# Side-chain edits to a minibinder for a Parcubacteria mRNA interferase

Target, an mRNA interferase from the Parcubacteria group (possibly a single domain): MQQGEIWFADLNPTKGSEQIGKRPVVIISGDTLNNTLPIVIIVPITSKIKSYPTCVLLSASKMNGLKKDFEAVPFQIRAIAKKRLANRIGHITEEELREILKGLFLVLTH

Starting binder, 89 residues: QKKKKKKKKSEESEADLEFLEAMAIAAAAYRQLEQGIEDEEEVETAKALLEIAEKMLEELKRNYPDEIPDEDMEFLERMIRYAREILEQ

The two are predicted to dock like this:
Amino acid sequence: MQQGEIWFADLNPTKGSEQIGKRPVVIISGDTLNNTLPIVIIVPITSKIKSYPTCVLLSASKMNGLKKDFEAVPFQIRAIAKKRLANRIGHITEEELREILKGLFLVLTH
Amino acid sequence: QKKKKKKKKSEESEADLEFLEAMAIAAAAYRQLEQGIEDEEEVETAKALLEIAEKMLEELKRNYPDEIPDEDMEFLERMIRYAREILEQ
Repeated sequence: MQQGEIWFADLNPTKGSEQIGKRPVVIISGDTLNNTLPIVIIVPITSKIKSYPTCVLLSASKMNGLKKDFEAVPFQIRAIAKKRLANRIGHITEEELREILKGLFLVLTH
Repeated sequence: QKKKKKKKKSEESEADLEFLEAMAIAAAAYRQLEQGIEDEEEVETAKALLEIAEKMLEELKRNYPDEIPDEDMEFLERMIRYAREILEQ
């Protein structure tokens, strides 16, 4: 589990019978956190493109494994347990990672 | 080279990336604490995140003292402080 990887993750509540299925997420936490704690920090991605200023377009590519374009949604950042990560889909570029982190910065400061 | 700094290098510097990562970690801790803590495991997670963010803040100050705008560093410091205040209630 490395920074920039895209995974399907179980974001359902720990308690409850609702099962919505797994959602794709990008890991934005670095090696120190990822190797030290039983958690990772993620940003969800969605194929429902809204083009909000702080969201980041992830164009489908062989590297990221996406079948169509997605948007990363930085304001939905959260920490999740590593055990919630199911299947690795691919990996974003360093430029895409920087754009996601910049988008989060804009959300937090405006 | 006498002039070490270029605008494009500054935007891509290690300092910029480390600052953005510290912001992300602090934000995750702050939001978890602000929304309310449901159990002790979440408290320990938020505390661990906050400790990592504070260490990164100190490293930014030590290693890159003039590379991040003061107001951005102050915002990061404030967010970490607010998260710690919530944790210590």

## The site

The site was largely hydrophobic. Binder helix 1 ran across it, with F19, L20, M23 and A27 along the target helix bearing L101, F105 and L108. Further contacts joined binder I25 and A28 to target I41, while binder E21 hydrogen-bonded to target Q3 and binder R31 to the backbone of target F75. Helix 2 covered target L33, L37, I39 and I41 with T45, A48, L49 and I52. Helix 3 set its own F75 against target L108 and T109.

All structures and binding outcomes described here were computational predictions, and none was measured. Each candidate was made by editing the reference, the best binder up to that point, and was compared with it.

## The contact face of helices 1 and 2

With A27->M, the candidate underperformed the starting reference in silico by a wide margin. Methionine touched target L108 just as alanine had, so its extra length gained no new partner, and binder R31 lost contact with target I77. The space beside L108 probably suited a short side chain.

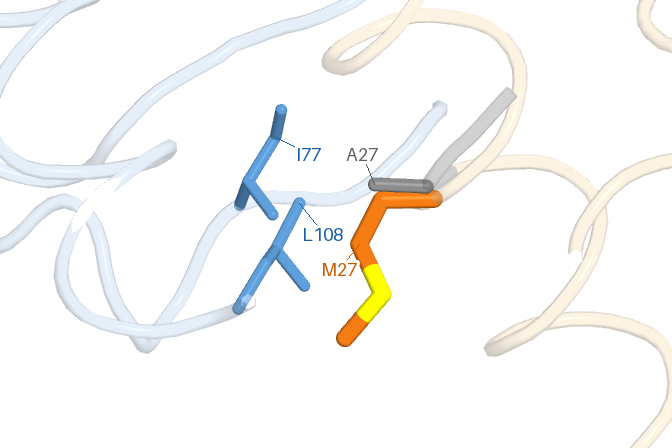
A27->M near target I77 and L108, with the old side chain in gray, the new one in orange and target residues in blue. In every panel, a dashed line is a polar contact in that particular model; a bond that most other predictions lack is treated as absent in the text.

L17->Y made the modelled interface deteriorate. The leucine had only grazed target R98 and L101, whereas tyrosine lay against target L97 and L101 and hydrogen-bonded to Q3. These contacts looked favorable and did not explain the decline.

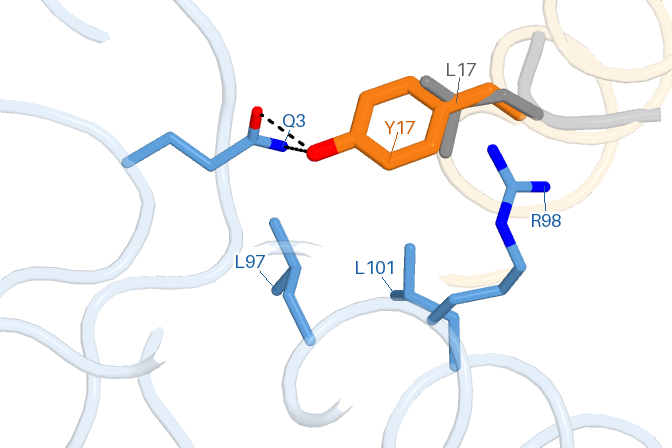
L17->Y with target Q3, L97, R98 and L101.

The pair A24->K/F75->Y underperformed severely in silico, and no reliable bound arrangement emerged. Binder A24 had faced target I28, I41, I77, L101 and L104 at light contact, an unlikely home for a long, charged lysine. The other edit added a hydroxyl to the ring that had rested on target L108 and T109. Either could have been responsible.

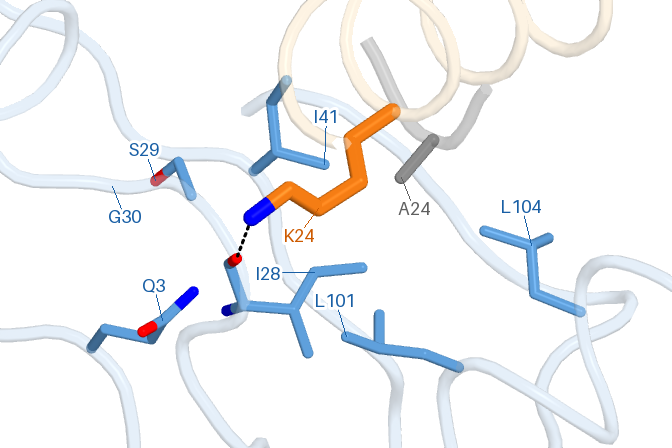
A24->K among target Q3, I28, S29, G30, I41, L101 and L104.

For A28->S/D72->S, the modelled interface deteriorated sharply, leaving the binder's placement uncertain. Binder A28 had sat against target I41, while D72 had only brushed target F105. A serine hydroxyl facing isoleucine may have lacked a hydrogen-bond partner, although its effect was not separated from that of the second edit.

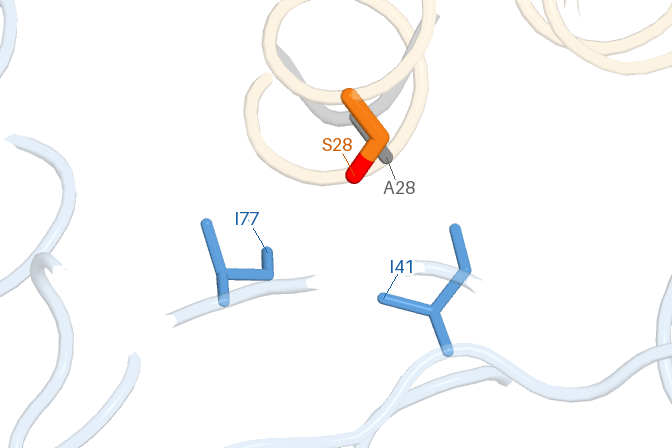
A28->S beside target I41 and I77.

Combining L17->D/A48->L gave a candidate that greatly underperformed in silico. Aspartate lost the leucine's faint contact with target R98 and L101, and the larger side chain at 48 still reached only target L37. Binder E21 exchanged target Q3 for the G30 backbone, and binder Q32 bonded to the backbone of target A79. Binder L20 and R31 parted from target K102 and I77, respectively. The new hydrogen bonds apparently did not compensate for the losses.

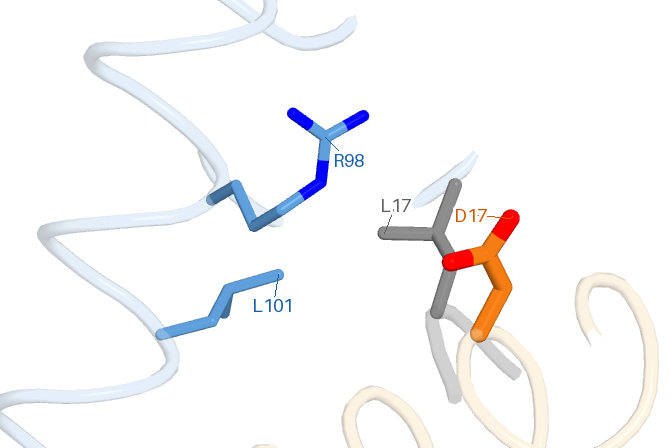
L17->D near target R98 and L101.

The single edit L49->W caused a large deterioration of the modelled interface, and the binder could no longer be placed with confidence. Leucine had fitted among target L33, I39 and I41. Tryptophan is also hydrophobic, but its broad, rigid ring system was probably too large for that space.

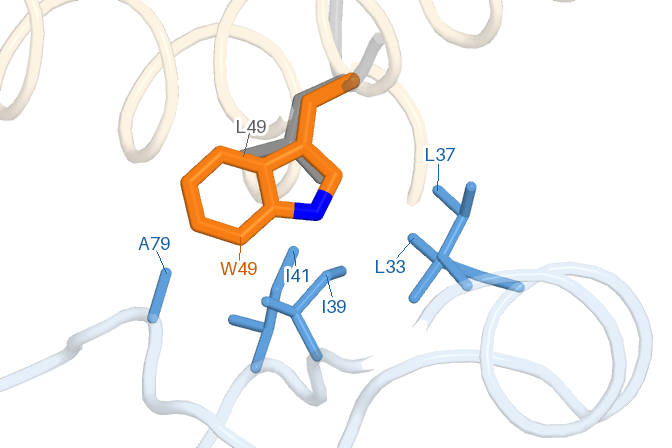
L49->W with target L33, L37, I39, I41 and A79.

## Helix 1 and its neighbors in helix 3

S13->W/Q32->Y/D72->M underperformed heavily in silico, yielding no dependable complex. The original residues had made only glancing contact, with target R98, A79 and F105 respectively. All were replaced by bulkier, less polar side chains, which may have crowded the rim of the site, but no individual edit could be blamed.

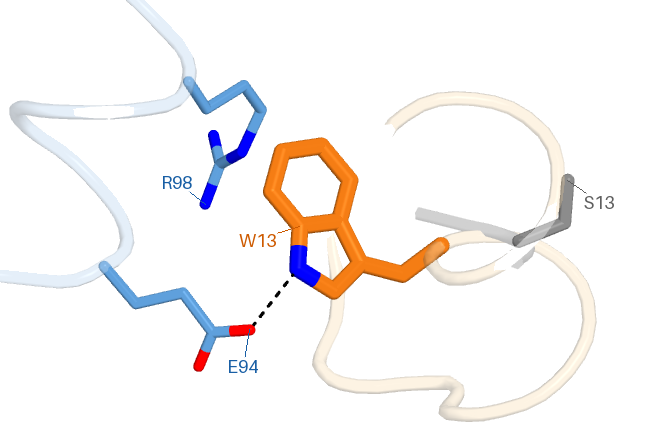
S13->W near target E94 and R98.

After A24->P, the modelled interface deteriorated markedly. Proline pressed against target I28, S29 and I41, and the binder moved on the surface. Binder L20 lost target K102 and F105, while binder E21 left target Q3 for G30 and the backbone of D31 and T32. Proline lacks the amide hydrogen that a helix needs and may have distorted helix 1. Together with the lysine candidate, this suggested that position 24 was best left as alanine.

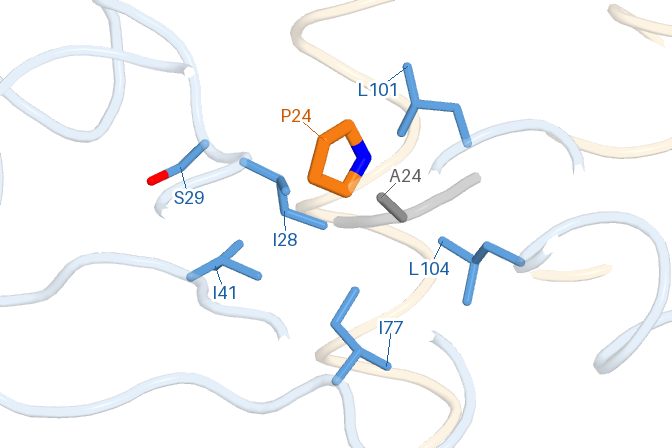
A24->P among target I28, S29, I41, I77, L101 and L104.

The candidate carrying E21->Q/Q32->D underperformed the reference in silico. Glutamine preserved the hydrogen bond to target Q3, and aspartate stayed as marginal to target A79 as its predecessor. The visible loss lay elsewhere, as binder R31 no longer rested against target F75 and I77. The new acid next to R31 might have drawn it away, but the contacts did not establish a cause.

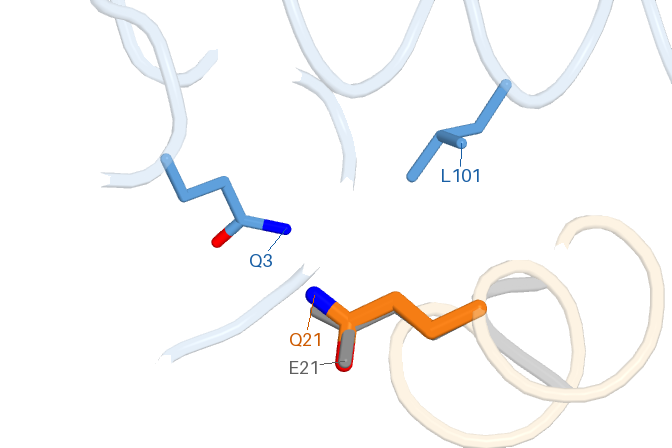
E21->Q with target Q3 and L101.

With L17->I/M79->Y, the modelled interface deteriorated. Isoleucine made firmer contact with target R98, and tyrosine turned methionine's slight touch on target L108 into close contact and a backbone hydrogen bond. However, binder L20 lost target K102, binder A28 lost target I41, and binder E21 moved from target Q3 to S29 and G30. The local gains seem to have come at the expense of the overall seating of helix 1.

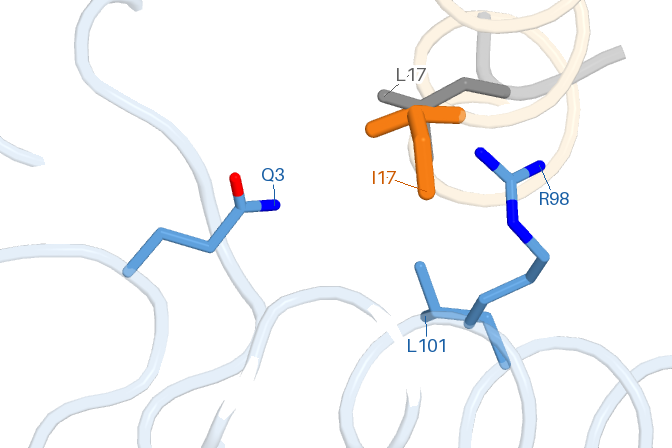
L17->I near target Q3, R98 and L101.

L17->E/R31->I left the candidate underperforming badly in silico, without a trustworthy binding mode. Binder R31 had lain along target F75 and I77 and bonded to the F75 backbone. A short, branched isoleucine could not supply that side-chain bond and may have lacked the reach for the nonpolar contacts. Glutamate at 17 also put a charge near target L101, so the cause remained ambiguous.

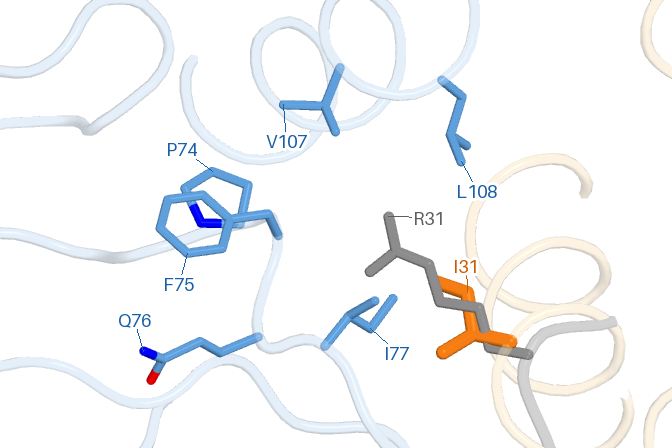
R31->I beside target P74, F75, Q76, I77, V107 and L108.

The chemically conservative pair L20->V/M79->L produced a steep deterioration of the modelled interface, and no convincing complex formed. Binder L20 had spanned target L101, K102 and F105, whereas M79 had scarcely reached target L108. Valine is shorter than leucine and less favorable in helices, making it the likelier cause, though it was not tried alone.

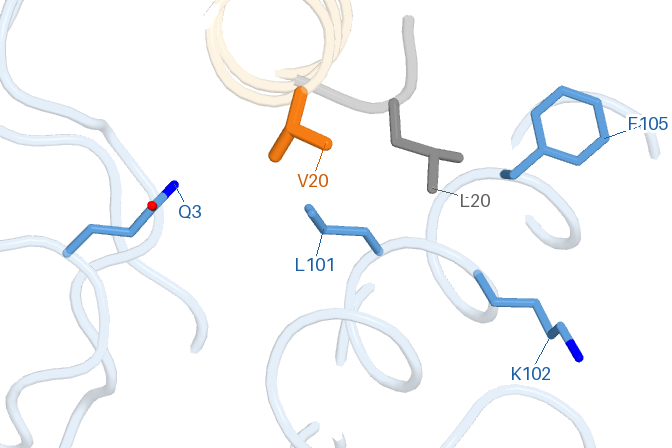
L20->V with target Q3, L101, K102 and F105.

## Helix 2 beside target L33

With I52->F, the candidate outperformed the reference in silico. Isoleucine had contacted only target L33, and phenylalanine extended that contact to T32. Binder E21 also switched its hydrogen bond from target Q3 to the G30 backbone. This edge of the site appeared to have room for a ring that covered more of the target helix. F52 was carried forward in the new reference.

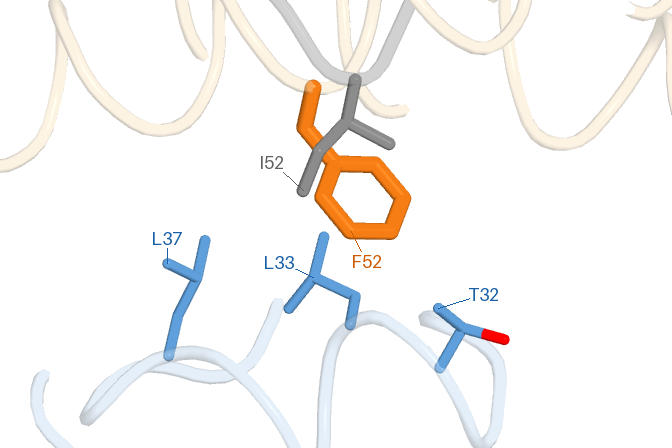
I52->F against target T32, L33 and L37.

## Along helix 1 and across to target L108

K2->S/S13->P/L17->F left the modelled interface about level with the F52 reference. Position 2 stayed clear of the target. Proline at 13 bonded to target R98 through its backbone, in place of the serine's hydrogen bond. At 17, where leucine now touched target R98, phenylalanine also reached Q3, L97 and L101. The broader contact brought no net benefit, and the edits were not kept.

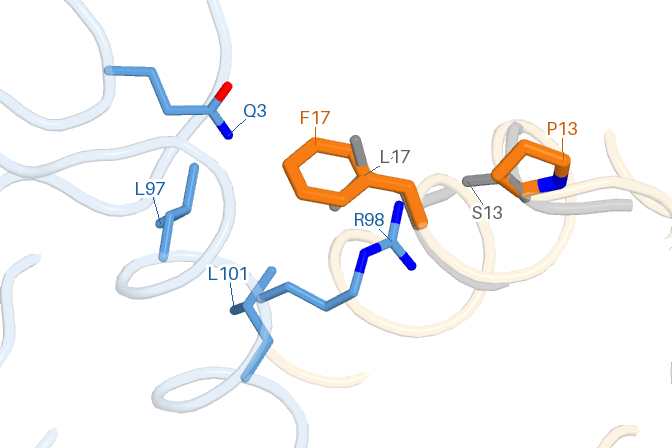
L17->F and S13->P with target Q3, L97, R98 and L101.

When K3->E/D16->E/R31->Y was introduced, the modelled interface improved. Binder D16 had made no lasting contact, but glutamate, one methylene longer, formed salt bridges with target R98 and K102. Tyrosine gave up arginine's contacts with target F75, kept I77 and reached L108, a nonpolar setting suited to its ring. Position 3 remained off the interface, and binder E21 returned from target G30 to Q3. Both the charge pairing and the ring plausibly contributed, but neither was isolated. All three edits entered the reference.

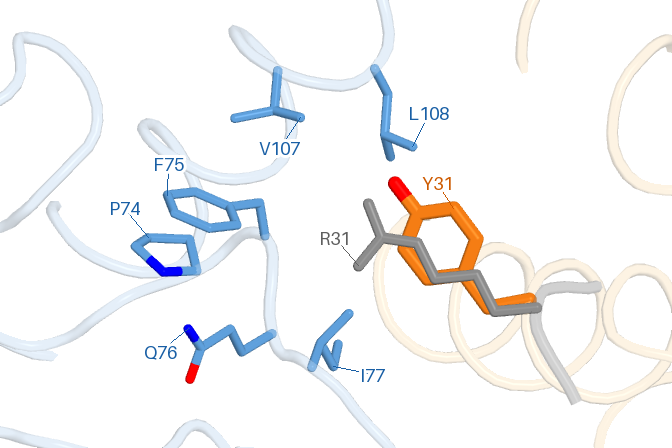
R31->Y beside target P74, F75, Q76, I77, V107 and L108.

K2->N performed about as well as the reference in silico. Neither lysine nor asparagine engaged the target consistently, as expected near the binder's N-terminus, away from the site. K2 was retained.

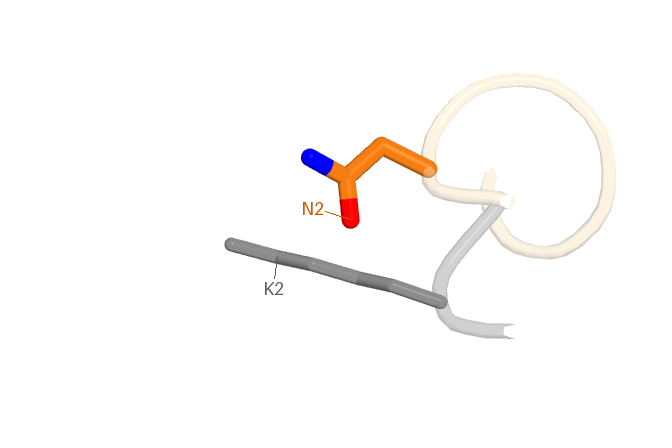
K2->N, with no target residue close enough to be drawn.

The I25->E/M79->F candidate outperformed the reference in silico. Glutamate kept isoleucine's contacts with target L33 and I41, presumably through the nonpolar stem of its side chain. Phenylalanine took over the contact that methionine was by then making with target L108. Binder F75 gained target F105, while binder L17 loosened from target R98. The ring at 79 may have helped seat helix 3, but the credit could not be divided, and both edits were carried forward.

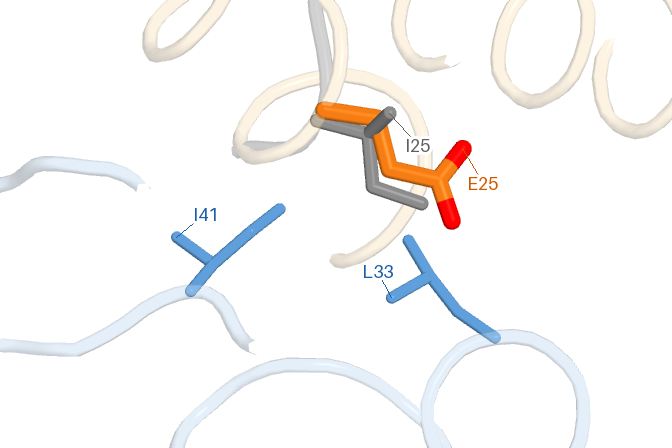
I25->E against target L33 and I41.

L17->F/E34->Q made the modelled interface deteriorate. Phenylalanine firmed up the leucine's light contacts with target Q3, L97, R98 and L101, and position 34 stayed out of contact. Meanwhile binder E16 lost its salt bridge to target K102, and binder M23 and A27 lost target L108 and L104, respectively. F17 had been part of a neutral candidate earlier, so any cost may have depended on the surrounding residues or come from E34->Q. The reference was unchanged.

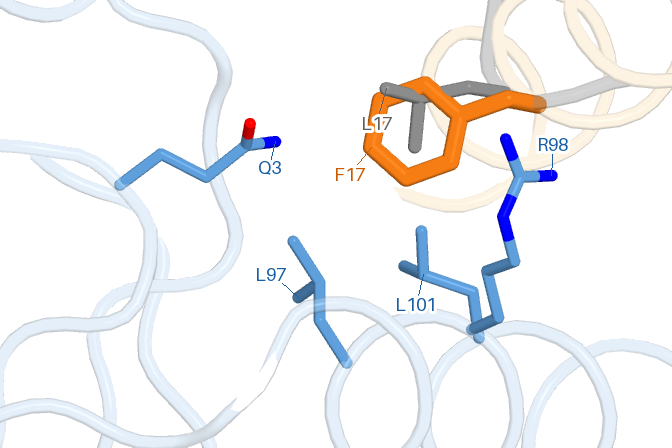
L17->F with target Q3, L97, R98 and L101.

## The final interface

The best design overall carried K3->E/D16->E/I25->E/R31->Y/I52->F/M79->F. It far outperformed the starting binder in silico, and its interface was predicted with confidence.

Final binder: QKEKKKKKKSEESEAELEFLEAMAEAAAAYYQLEQGIEDEEEVETAKALLEFAEKMLEELKRNYPDEIPDEDMEFLERFIRYAREILEQ

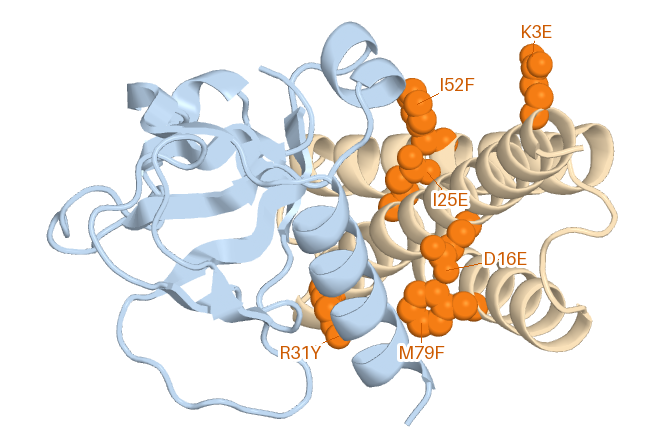
The final complex, with the target in pale blue, the binder in pale orange and the side chains that differ from the start as orange spheres.

The predictions favored a closely fitted nonpolar center. Binder F19, L20 and M23 covered the target helix from L101 to L108, and leucine at 49 suited target I39 and I41. Alanine was preferred at 24 and 27 and was retained at 28 and 48, where the evidence came only from paired edits. Position 25 accommodated either isoleucine or glutamate against target L33 and I41.

Around this center, the predictions favored aromatic rings. The clearest case was binder F52, which in the final model lay across target T32, L33, T36 and L37. Binder Y31 against target I77 and F79 against target L108 arrived in combinations, and binder F75 covered target F105, L108 and T109. At the polar rim, the favored design paired binder E16 with target R98 and K102, and hydrogen-bonded binder S13 to R98 and E21 to target Q3.

The predictions argued against added bulk at 27 and 49 and proline at 24. Less directly, they disfavored a charge at 24, a hydroxyl at 28 and short, branched side chains at 20 and 31. No candidate that replaced binder L17 came out ahead, even when it made more contact, so a new contact was not enough by itself to improve predicted binding.